Nanobody designs against a Sporolactobacillus isomerase

The target is N-(5'-phosphoribosyl)anthranilate isomerase from Sporolactobacillus, possibly one domain of it.

Target sequence: MSKIKICGMQRAEDILAANKARPDFVGFIFADFDRHYITEKQAREFKSLLSSDIKSVGAFVDAPIDHVIKLLNDGVIDLAQLHGNEDEQYVRTVMEKTHKPVINATGVKKPEDINKVISSCSDFILLDAPGGCTGNTFDWNLIKEIHRPFFLAGGINVTNIESAINRFHPYSIDLSTGAETDGKKDPAKMMELVKLARKTG

Starting nanobody, numbered sequentially along the chain: DVQLVESGGGVVQPGGSLRLSCVASGYTLSNSLTGWYRQAPGKEREKVAHIDAFGVTFYADSAKGRFTISRDESKNTVYLQMNSLRPEDTAAYYCRALDYENVPTYWGQGTLVTVSS

Computed backbone of the complex, before any changes:
């Protein structure tokens, strides 16, 4: 069985659907070039609607560090996902100033990219397809045996989630567009993905 | 009912050694990232070291080469072996654990380390 994160919450109805499907995590994207971007004001509204059993993860790409620290300390997000080129000092500073969990994310073009995050001071790592959420299947042959709890992302949907879990035994699956129909979160897909994650493994 | 209890602090002279222990009760460390932070008087709490569920370690630059973190699963205990101690290592040392199951963070109450001549 795997935990599951559904990223890219953009509408209040996405939060209501998440409350019914009950993933372990939902994602709020604060990178303003991403099509799932939401403002701090929207994230506060979504957090207020989110069931207390579901953790909120803020995803950032090279954000000003005080912005990340503020959102963690205000309780808008329960965890920070650092998906840019944040170095170990950035990661350590966030953890020291907030005492909150950090996910250090990297795109995997070659096996050695994984080695860069294995020894990170972060609480979690996340392995993603190069270039982020493109909808393309992640090349799983690039993943060697991972000796840390990790999130696995990159083109995961109802057709491949069971294979991903059975092959890699990640701490959590992370997906965004795989839960969507016509560019919007689809409650039926969200429920199916959560069921598959919990019964597989 | 989860507790982390630190021990092994004390007063030592420069160049001395101490071994800190962190004993967990109420859960097992096998699915945890466990580590040590320290806080000197008037300073912010800083990370010293961690060991994760797979035994992968991290050390801050100030600790590397002098401190060693290890885990004994049979005793549900994490250790910090501190060698070649310096006055700047004087601090309260806190055990921190992240339980991967529900993602709570637990802290111990701290153990004092004083390095003085």
């Amino acid at each position: 069985m795997s935990k599951i994160k559904i990223c890219g919450m953009q509408r209040a109805e996405d939060i209501l659907a998440a409350n019914k499907a009950r993933p372990d995590f939902v994602g709020f994207i604060f990178a303003d070039f991403d099509r799932h971007y939401i403002t701090e004001k929207q994230a506060r509204e979504f957090k207020s609607l989110l069931s207390s059993d579901i953790k909120s993860v803020g995803a950032f790409v090279d954000a000003p560090i005080d912005h990340v620290i503020k959102l963690l300390n205000d309780g808008v997000i329960d965890l920070a996902q650092l998906h840019g080129n944040e170095d170990e000092q950035y990661v350590r500073t966030v953890m020291e100033k907030t005492h909150k969990p950090v996910i250090n994310a990297t795109g995997v073009k070659k096996p050695e990219d994984i080695n860069k995050v294995i020894s990170s001071c972060s609480d979690f790592i996340l392995l993603d397809a190069p270039g982020g959420c493109t909808g393309n299947t992640f090349d799983w042959n690039l993943i060697k045996e991972i000796h840390r709890p990790f999130f696995l992302a990159g083109g995961i949907n109802v057709t491949n989630i069971e294979s991903a879990i059975n092959r890699f035994h990640p701490y959590s699956i992370d997906l965004s567009t795989g839960a969507e129909t016509d560019g919007k979160k689809d409650p039926a897909k969200m429920m199916e993905l959560v069921k598959l994650a919990r019964k597989t493994g | 009912d989860v507790q982390l209890v630190e021990s092994g602090g004390g007063v030592v002279q420069p160049g001395g050694s101490l071994r800190l222990s962190c004993v967990a009760s109420g859960y097992t460390l096998s699915n945890s990232l466990t580590g040590w932070y320290r806080q000197a008087p008037g300073k912010e709490r800083e990370k010293v070291a961690h060991i994760d569920a797979f035994g992968v370690t991290f050390y801050a630059d100030s600790a590397k080469g002098r401190f060693t973190i290890s885990r004994d699963e049979s005793k549900n205990t994490v250790y910090l072996q501190m060698n070649s101690l310096r006055p700047e290592d004087t601090a309260a040392y806190y055990c921190r654990a992240l339980d991967y199951e529900n993602v709570p963070t637990y802290w111990g109450q701290g153990t004092l380390v004083t390095v003085s001549s």

Every structure and binding outcome here comes from computation, and none from measurement.

What happens with F to I at position 54, where the nanobody's CDR2 rests against the target's H147, R148 and P149? The design scores far below the starting sequence, which remains the reference. No reliable binding pose emerges, perhaps because a branched side chain cannot lie along this loop as a flat ring does.

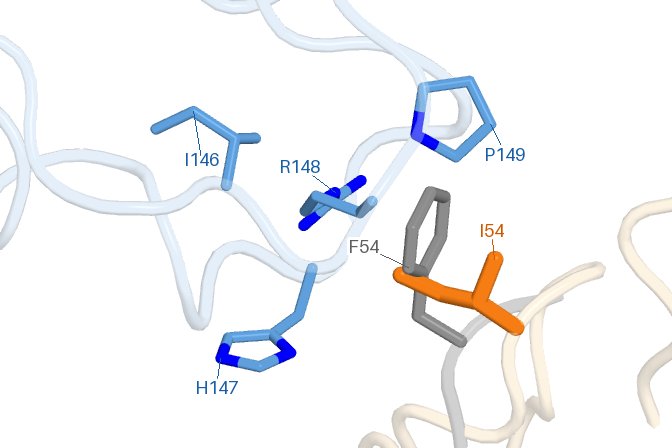
F to I at position 54 near target H147, R148 and P149, with the old side chain gray, the new one orange and target residues blue. In every panel, a dashed line is a polar contact in that particular model; the discussion ignores those that don't recur across predictions.

How does F to I fare at position 58, a CDR2 ring that leans on the target's C121? The predicted effect is strongly negative. The complex cannot be modelled with confidence, which suggests that hydrophobicity alone is not enough here.

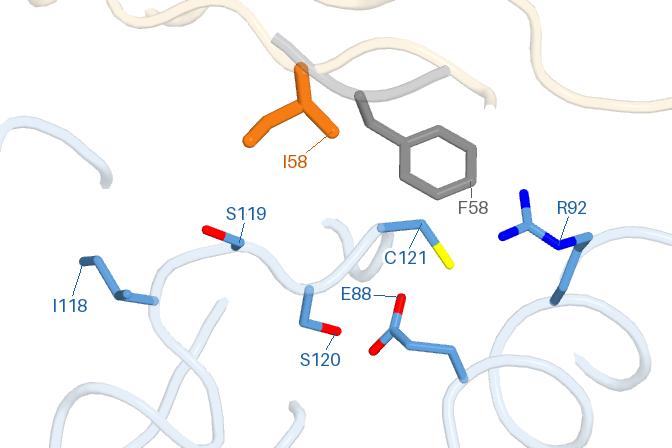
F to I at position 58, with target R92, S120 and C121.

What about V to T at position 56, where CDR2 touches the target's H147? This design scores far above the reference and replaces it. T56 hydrogen bonds to the backbone of H147 and packs against R148, while the nanobody's K47 gains contact with target M95. Threonine probably suits the site because it keeps valine's shape and offers a hydroxyl to the backbone.

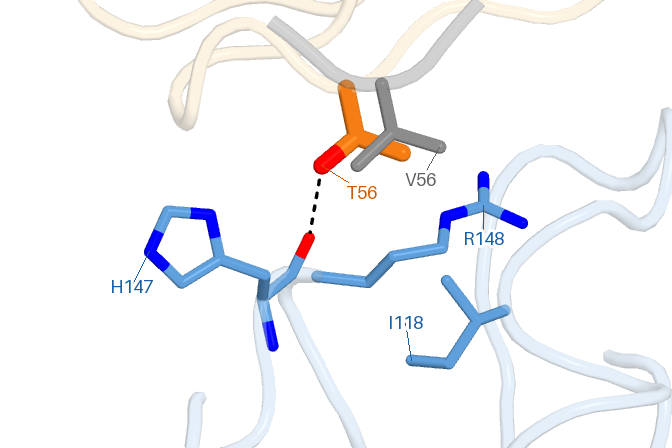
V to T at position 56, with target I118, H147 and R148.

Does T to N at position 56 alter things, given threonine's contacts with target H147 and R148? It scores below the reference. N56 keeps the hydrogen bond but leaves R148, and losses elsewhere include the salt bridge from nanobody E101 to target K3. Threonine's compact shape seems to matter alongside its polarity.

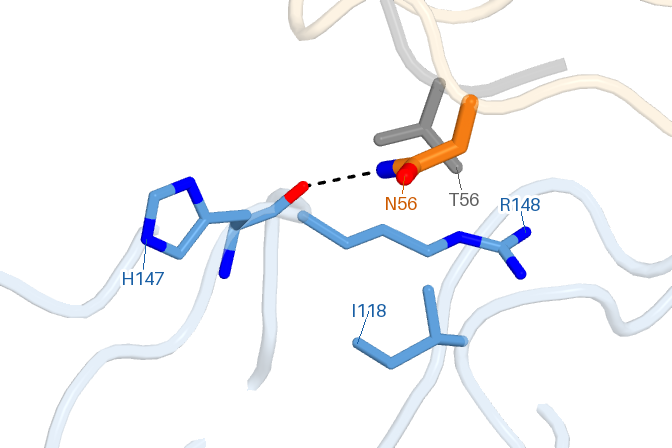
T to N at position 56, with target I118, H147 and R148.

What does F to N at position 54 do, in place of the ring against target H147, R148 and P149? The predicted effect is negative. N54 still touches these residues and adds a hydrogen bond to the H147 backbone, but a small amide probably cannot replace the ring's broad surface.

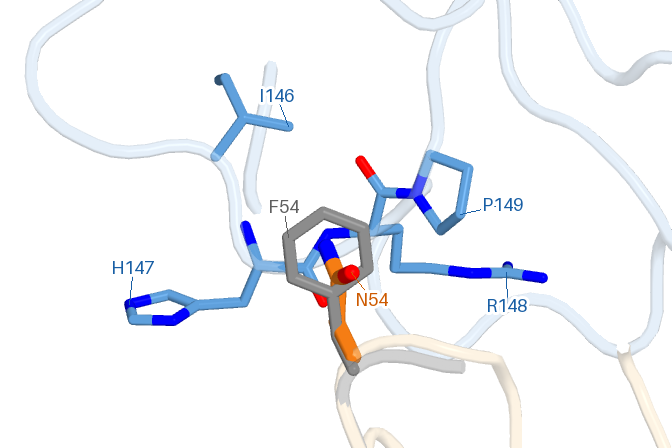
F to N at position 54, with target H147, R148 and P149.

And E to Y at position 101, a CDR3 residue that meets target K3 through a salt bridge and a backbone hydrogen bond? The design falls far below the reference, with no dependable pose. Losing the charge pair may contribute, but there are no modelled contacts to confirm it.

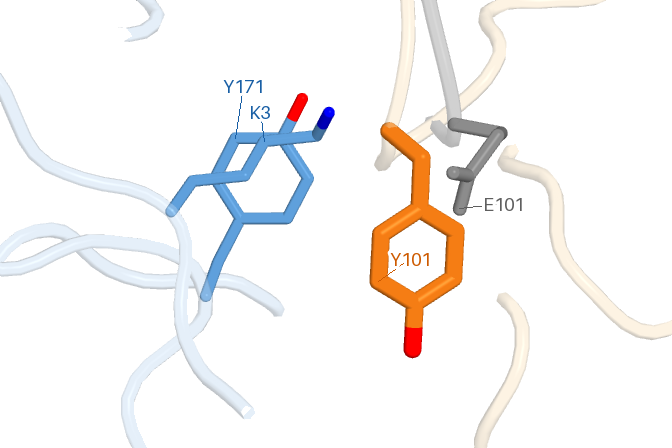
E to Y at position 101, with target K3 and Y171.

What follows from D to E at position 52, the CDR2 acid paired with target R148? The predicted effect is large and negative. E52 touches R148 without forming the salt bridge, and the nanobody's T56 loses its contact with that arginine. The extra methylene probably puts the charge out of position.

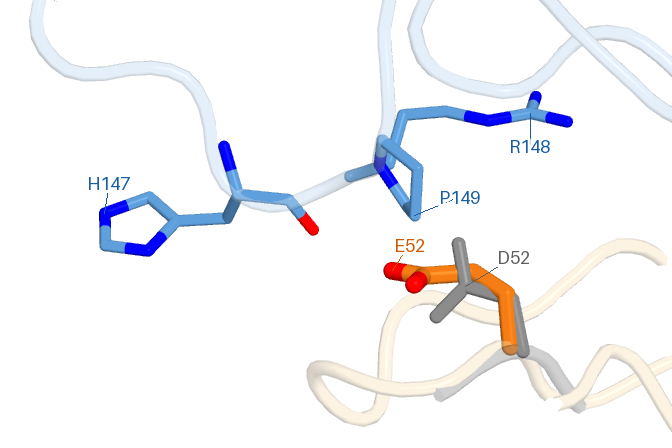
D to E at position 52, with target H147, R148 and P149.

How does the nanobody respond to L to I at position 33, in CDR1 against target D123, together with T to R at position 56, against target H147 and R148? The pair scores far below the reference and yields no trustworthy pose. An arginine beside R148 could be repelled, but either change may be responsible.

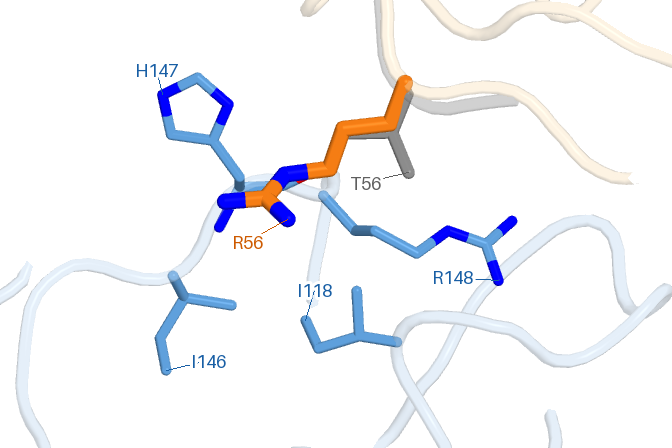
T to R at position 56, laid onto the earlier design's pose, with target I118, H147 and R148.

What comes of T to I at position 105, where CDR3 only grazes target P101? The predicted effect is positive, and this becomes the reference, carrying T56 with it. I105 packs against the target's K100 and P101, whose hydrocarbon portions plausibly suit a larger, nonpolar partner.

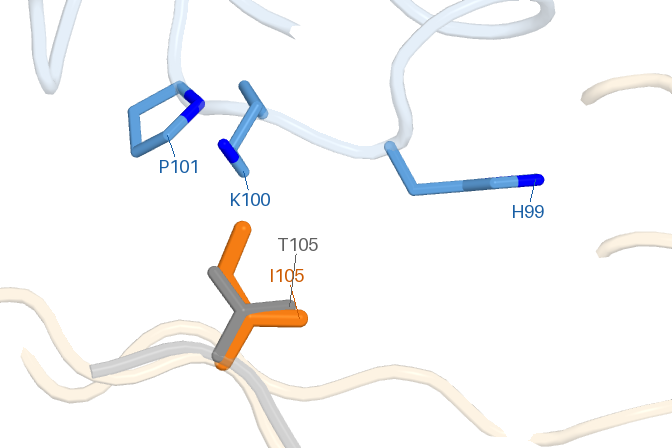
T to I at position 105, with target H99, K100 and P101.

What if T to H at position 56, against target H147 and R148, joins E to S at position 101, against target K3? The design scores below the reference. H56 hydrogen bonds to the backbone of I118 instead of H147, and touches S119 and R148. S101 keeps the backbone bond to K3 but cannot form the salt bridge. Either difference could account for the drop.

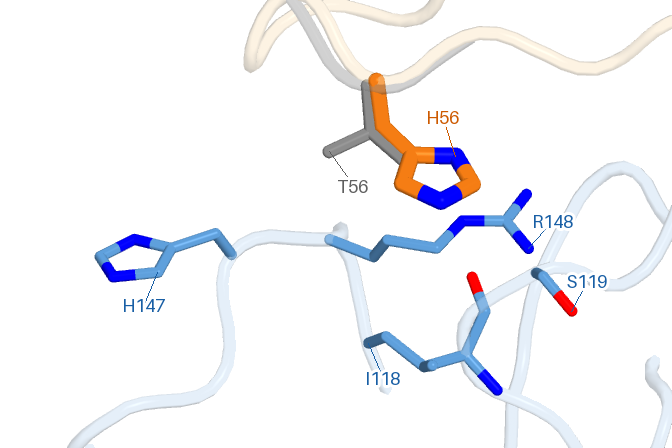
T to H at position 56, with target I118, S119, H147 and R148.

How about F to Y at position 58, on target C121, with P to T at position 104, a CDR3 residue without a lasting target contact? Together they score above the reference, and both are carried forward. Y58 stays on C121 and gains a hydrogen bond to target R92, while T104 makes no consistent contact. The nanobody's E101 loses its salt bridge and its V103 leaves target F124. The new hydroxyl is a plausible cause of the gain, but removing proline may also reshape CDR3.

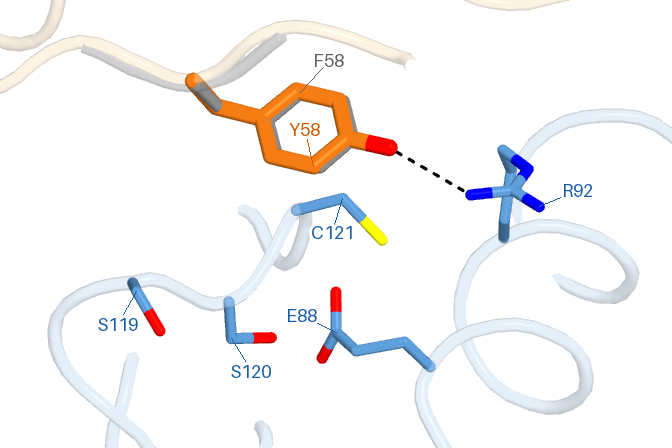
F to Y at position 58, with target E88, R92 and C121.

What does F to Y do at position 54, on target H147, R148 and P149? The design scores about level with the reference, so F54 stays. Y54 touches the same residues, suggesting that the ring does the work and the hydroxyl adds little.

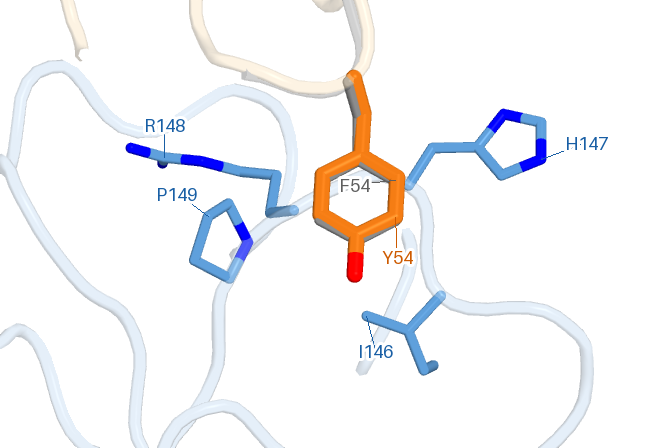
F to Y at position 54, with target H147, R148 and P149.

Where does L to F at position 98 lead, with the CDR3 leucine lying against target D123 and F124? The predicted effect is strongly negative. F98 keeps those contacts and reaches target P101, and the nanobody's E44 now touches target K97, but T56 comes away from R148. The rigid ring may shift how the whole nanobody sits.

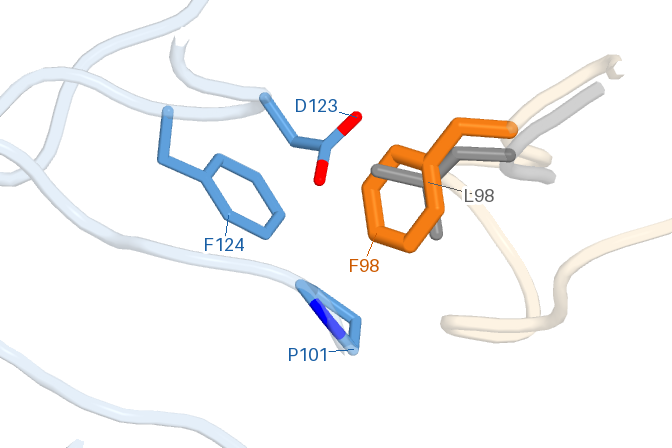
L to F at position 98, with target P101, D123 and F124.

What about A to V at position 53, a CDR2 residue just brushing target P149, with F to Y at position 54, on target H147, R148 and P149? The predicted effect is neutral, and neither is kept. V53 packs against P149, and Y54 retains the ring's contacts. Since Y54 alone is also neutral, valine's added contact appears to be worth little.

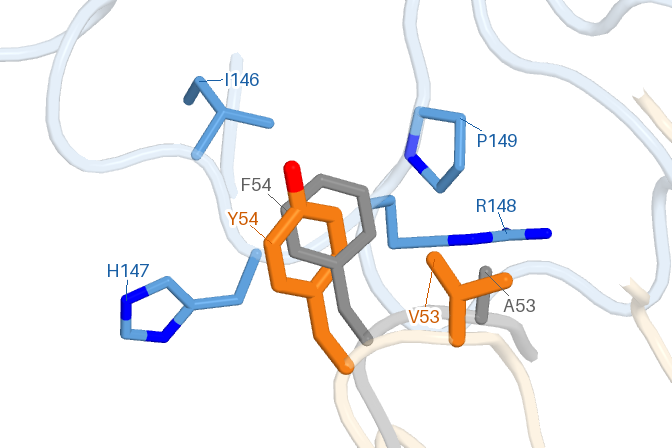
A to V at position 53 and F to Y at position 54, with target H147, R148 and P149.

How does E to W at position 101 fare, now that the glutamate holds target K3 only by a backbone hydrogen bond? It scores about the same as the reference, which keeps E101. W101 preserves that bond, which needs no particular side chain. Bulk alone therefore seems unlikely to explain the tyrosine result, which came from a reference that still had the salt bridge.

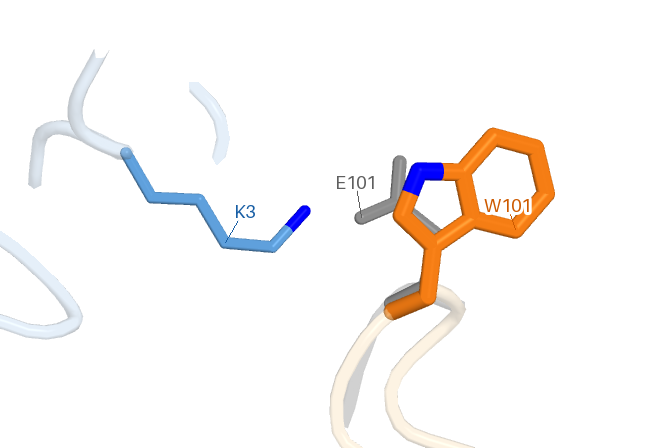
E to W at position 101, with target K3.

What happens when Y to Q at position 58, against target R92 and C121, accompanies V to D at position 103, where CDR3 meets target F25, K55 and L79? The design scores far below the reference and has no convincing pose. It both removes a ring and puts a charge into a largely nonpolar patch, so the cause cannot be assigned.

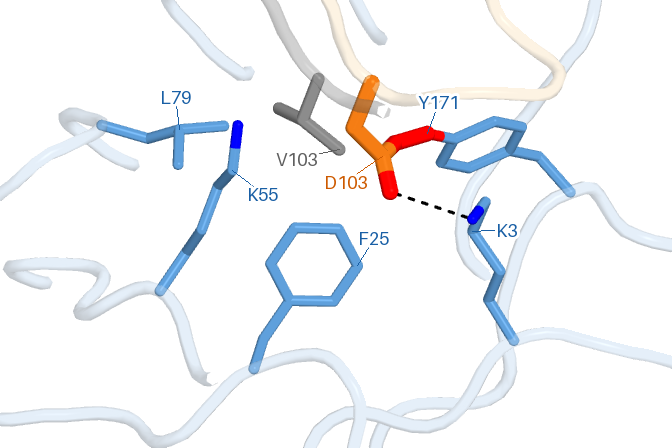
V to D at position 103, with target F25, K55 and L79.

And L to H at position 98, beside target D123 and F124? The predicted effect is negative and large. H98 keeps those contacts, reaches target P101 and hydrogen bonds to D123, but the nanobody's V103 loses target L79. As with phenylalanine, a ring seems to fit less well than leucine and to disturb contacts elsewhere.

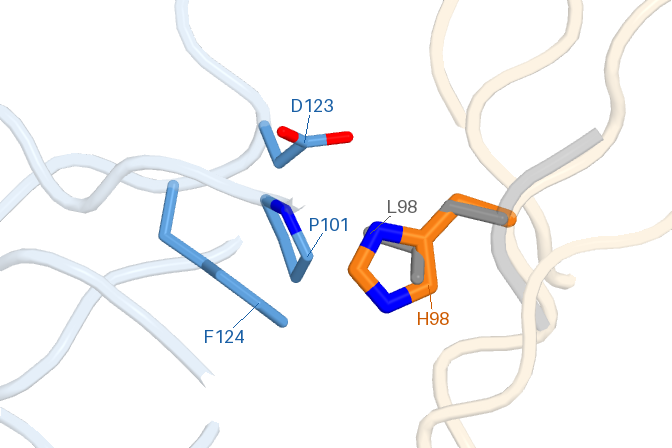
L to H at position 98, with target P101, D123 and F124.

What does Y to D at position 58 bring, where tyrosine bonds to target R92 and rests on C121? It scores far below the reference. D58 still touches C121 but has no bond to R92. The nanobody's H50 also leaves C121, and D52 and T56 lose their hold on R148. The ring probably helps seat all of CDR2.

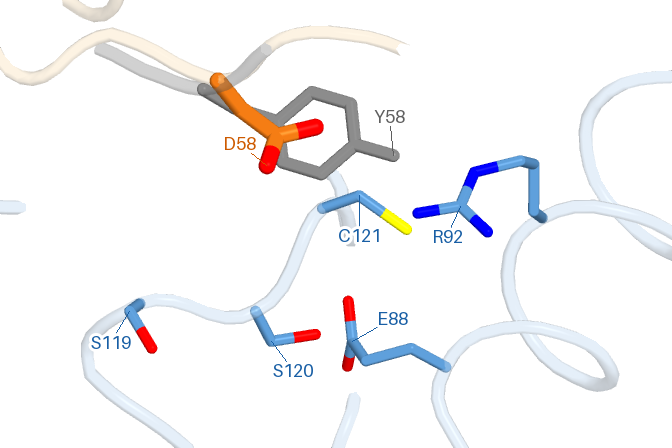
Y to D at position 58, with target E88, R92 and C121.

The best design overall carries V to T at position 56, F to Y at 58, P to T at 104 and T to I at 105. It scores far above the start, with a confidently predicted interface.

Final sequence: DVQLVESGGGVVQPGGSLRLSCVASGYTLSNSLTGWYRQAPGKEREKVAHIDAFGTTYYADSAKGRFTISRDESKNTVYLQMNSLRPEDTAAYYCRALDYENVTIYWGQGTLVTVSS

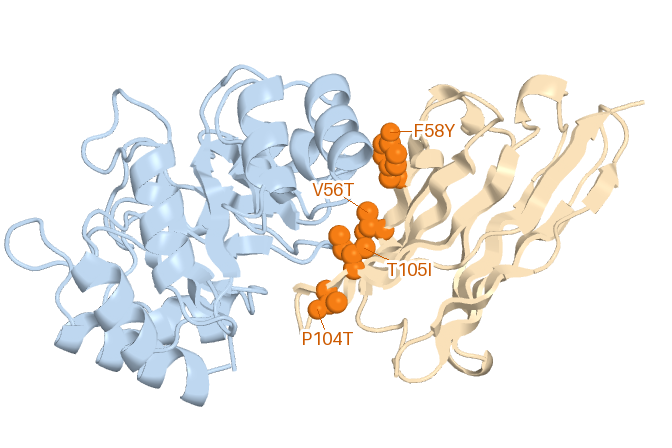
The final complex, with the target pale blue, the nanobody pale orange and the side chains that differ from the start as orange spheres.

What does this target want from a binder? In CDR2, the predictions favor aspartate at 52 to pair with target R148, phenylalanine or tyrosine at 54 along H147 to P149, and threonine at 56 for the H147 backbone. They favor an aromatic ring at 58 on target C121, with tyrosine reaching R92, although its gain comes together with T104.

In CDR3, they favor leucine at 98 against target D123 and F124, and isoleucine at 105 against K100 and P101. The nanobody's V103 covers target F25 and L79, while position 101 ends up contributing through its backbone. Nanobody K47, H50, R96, Y100 and W107 also carry the modelled interface, but are never varied.

The predictions argue against lengthening the acid at 52, dropping the rings at 54 or 58, and placing a ring at 98. An added contact helps only where the surrounding fit appears to survive.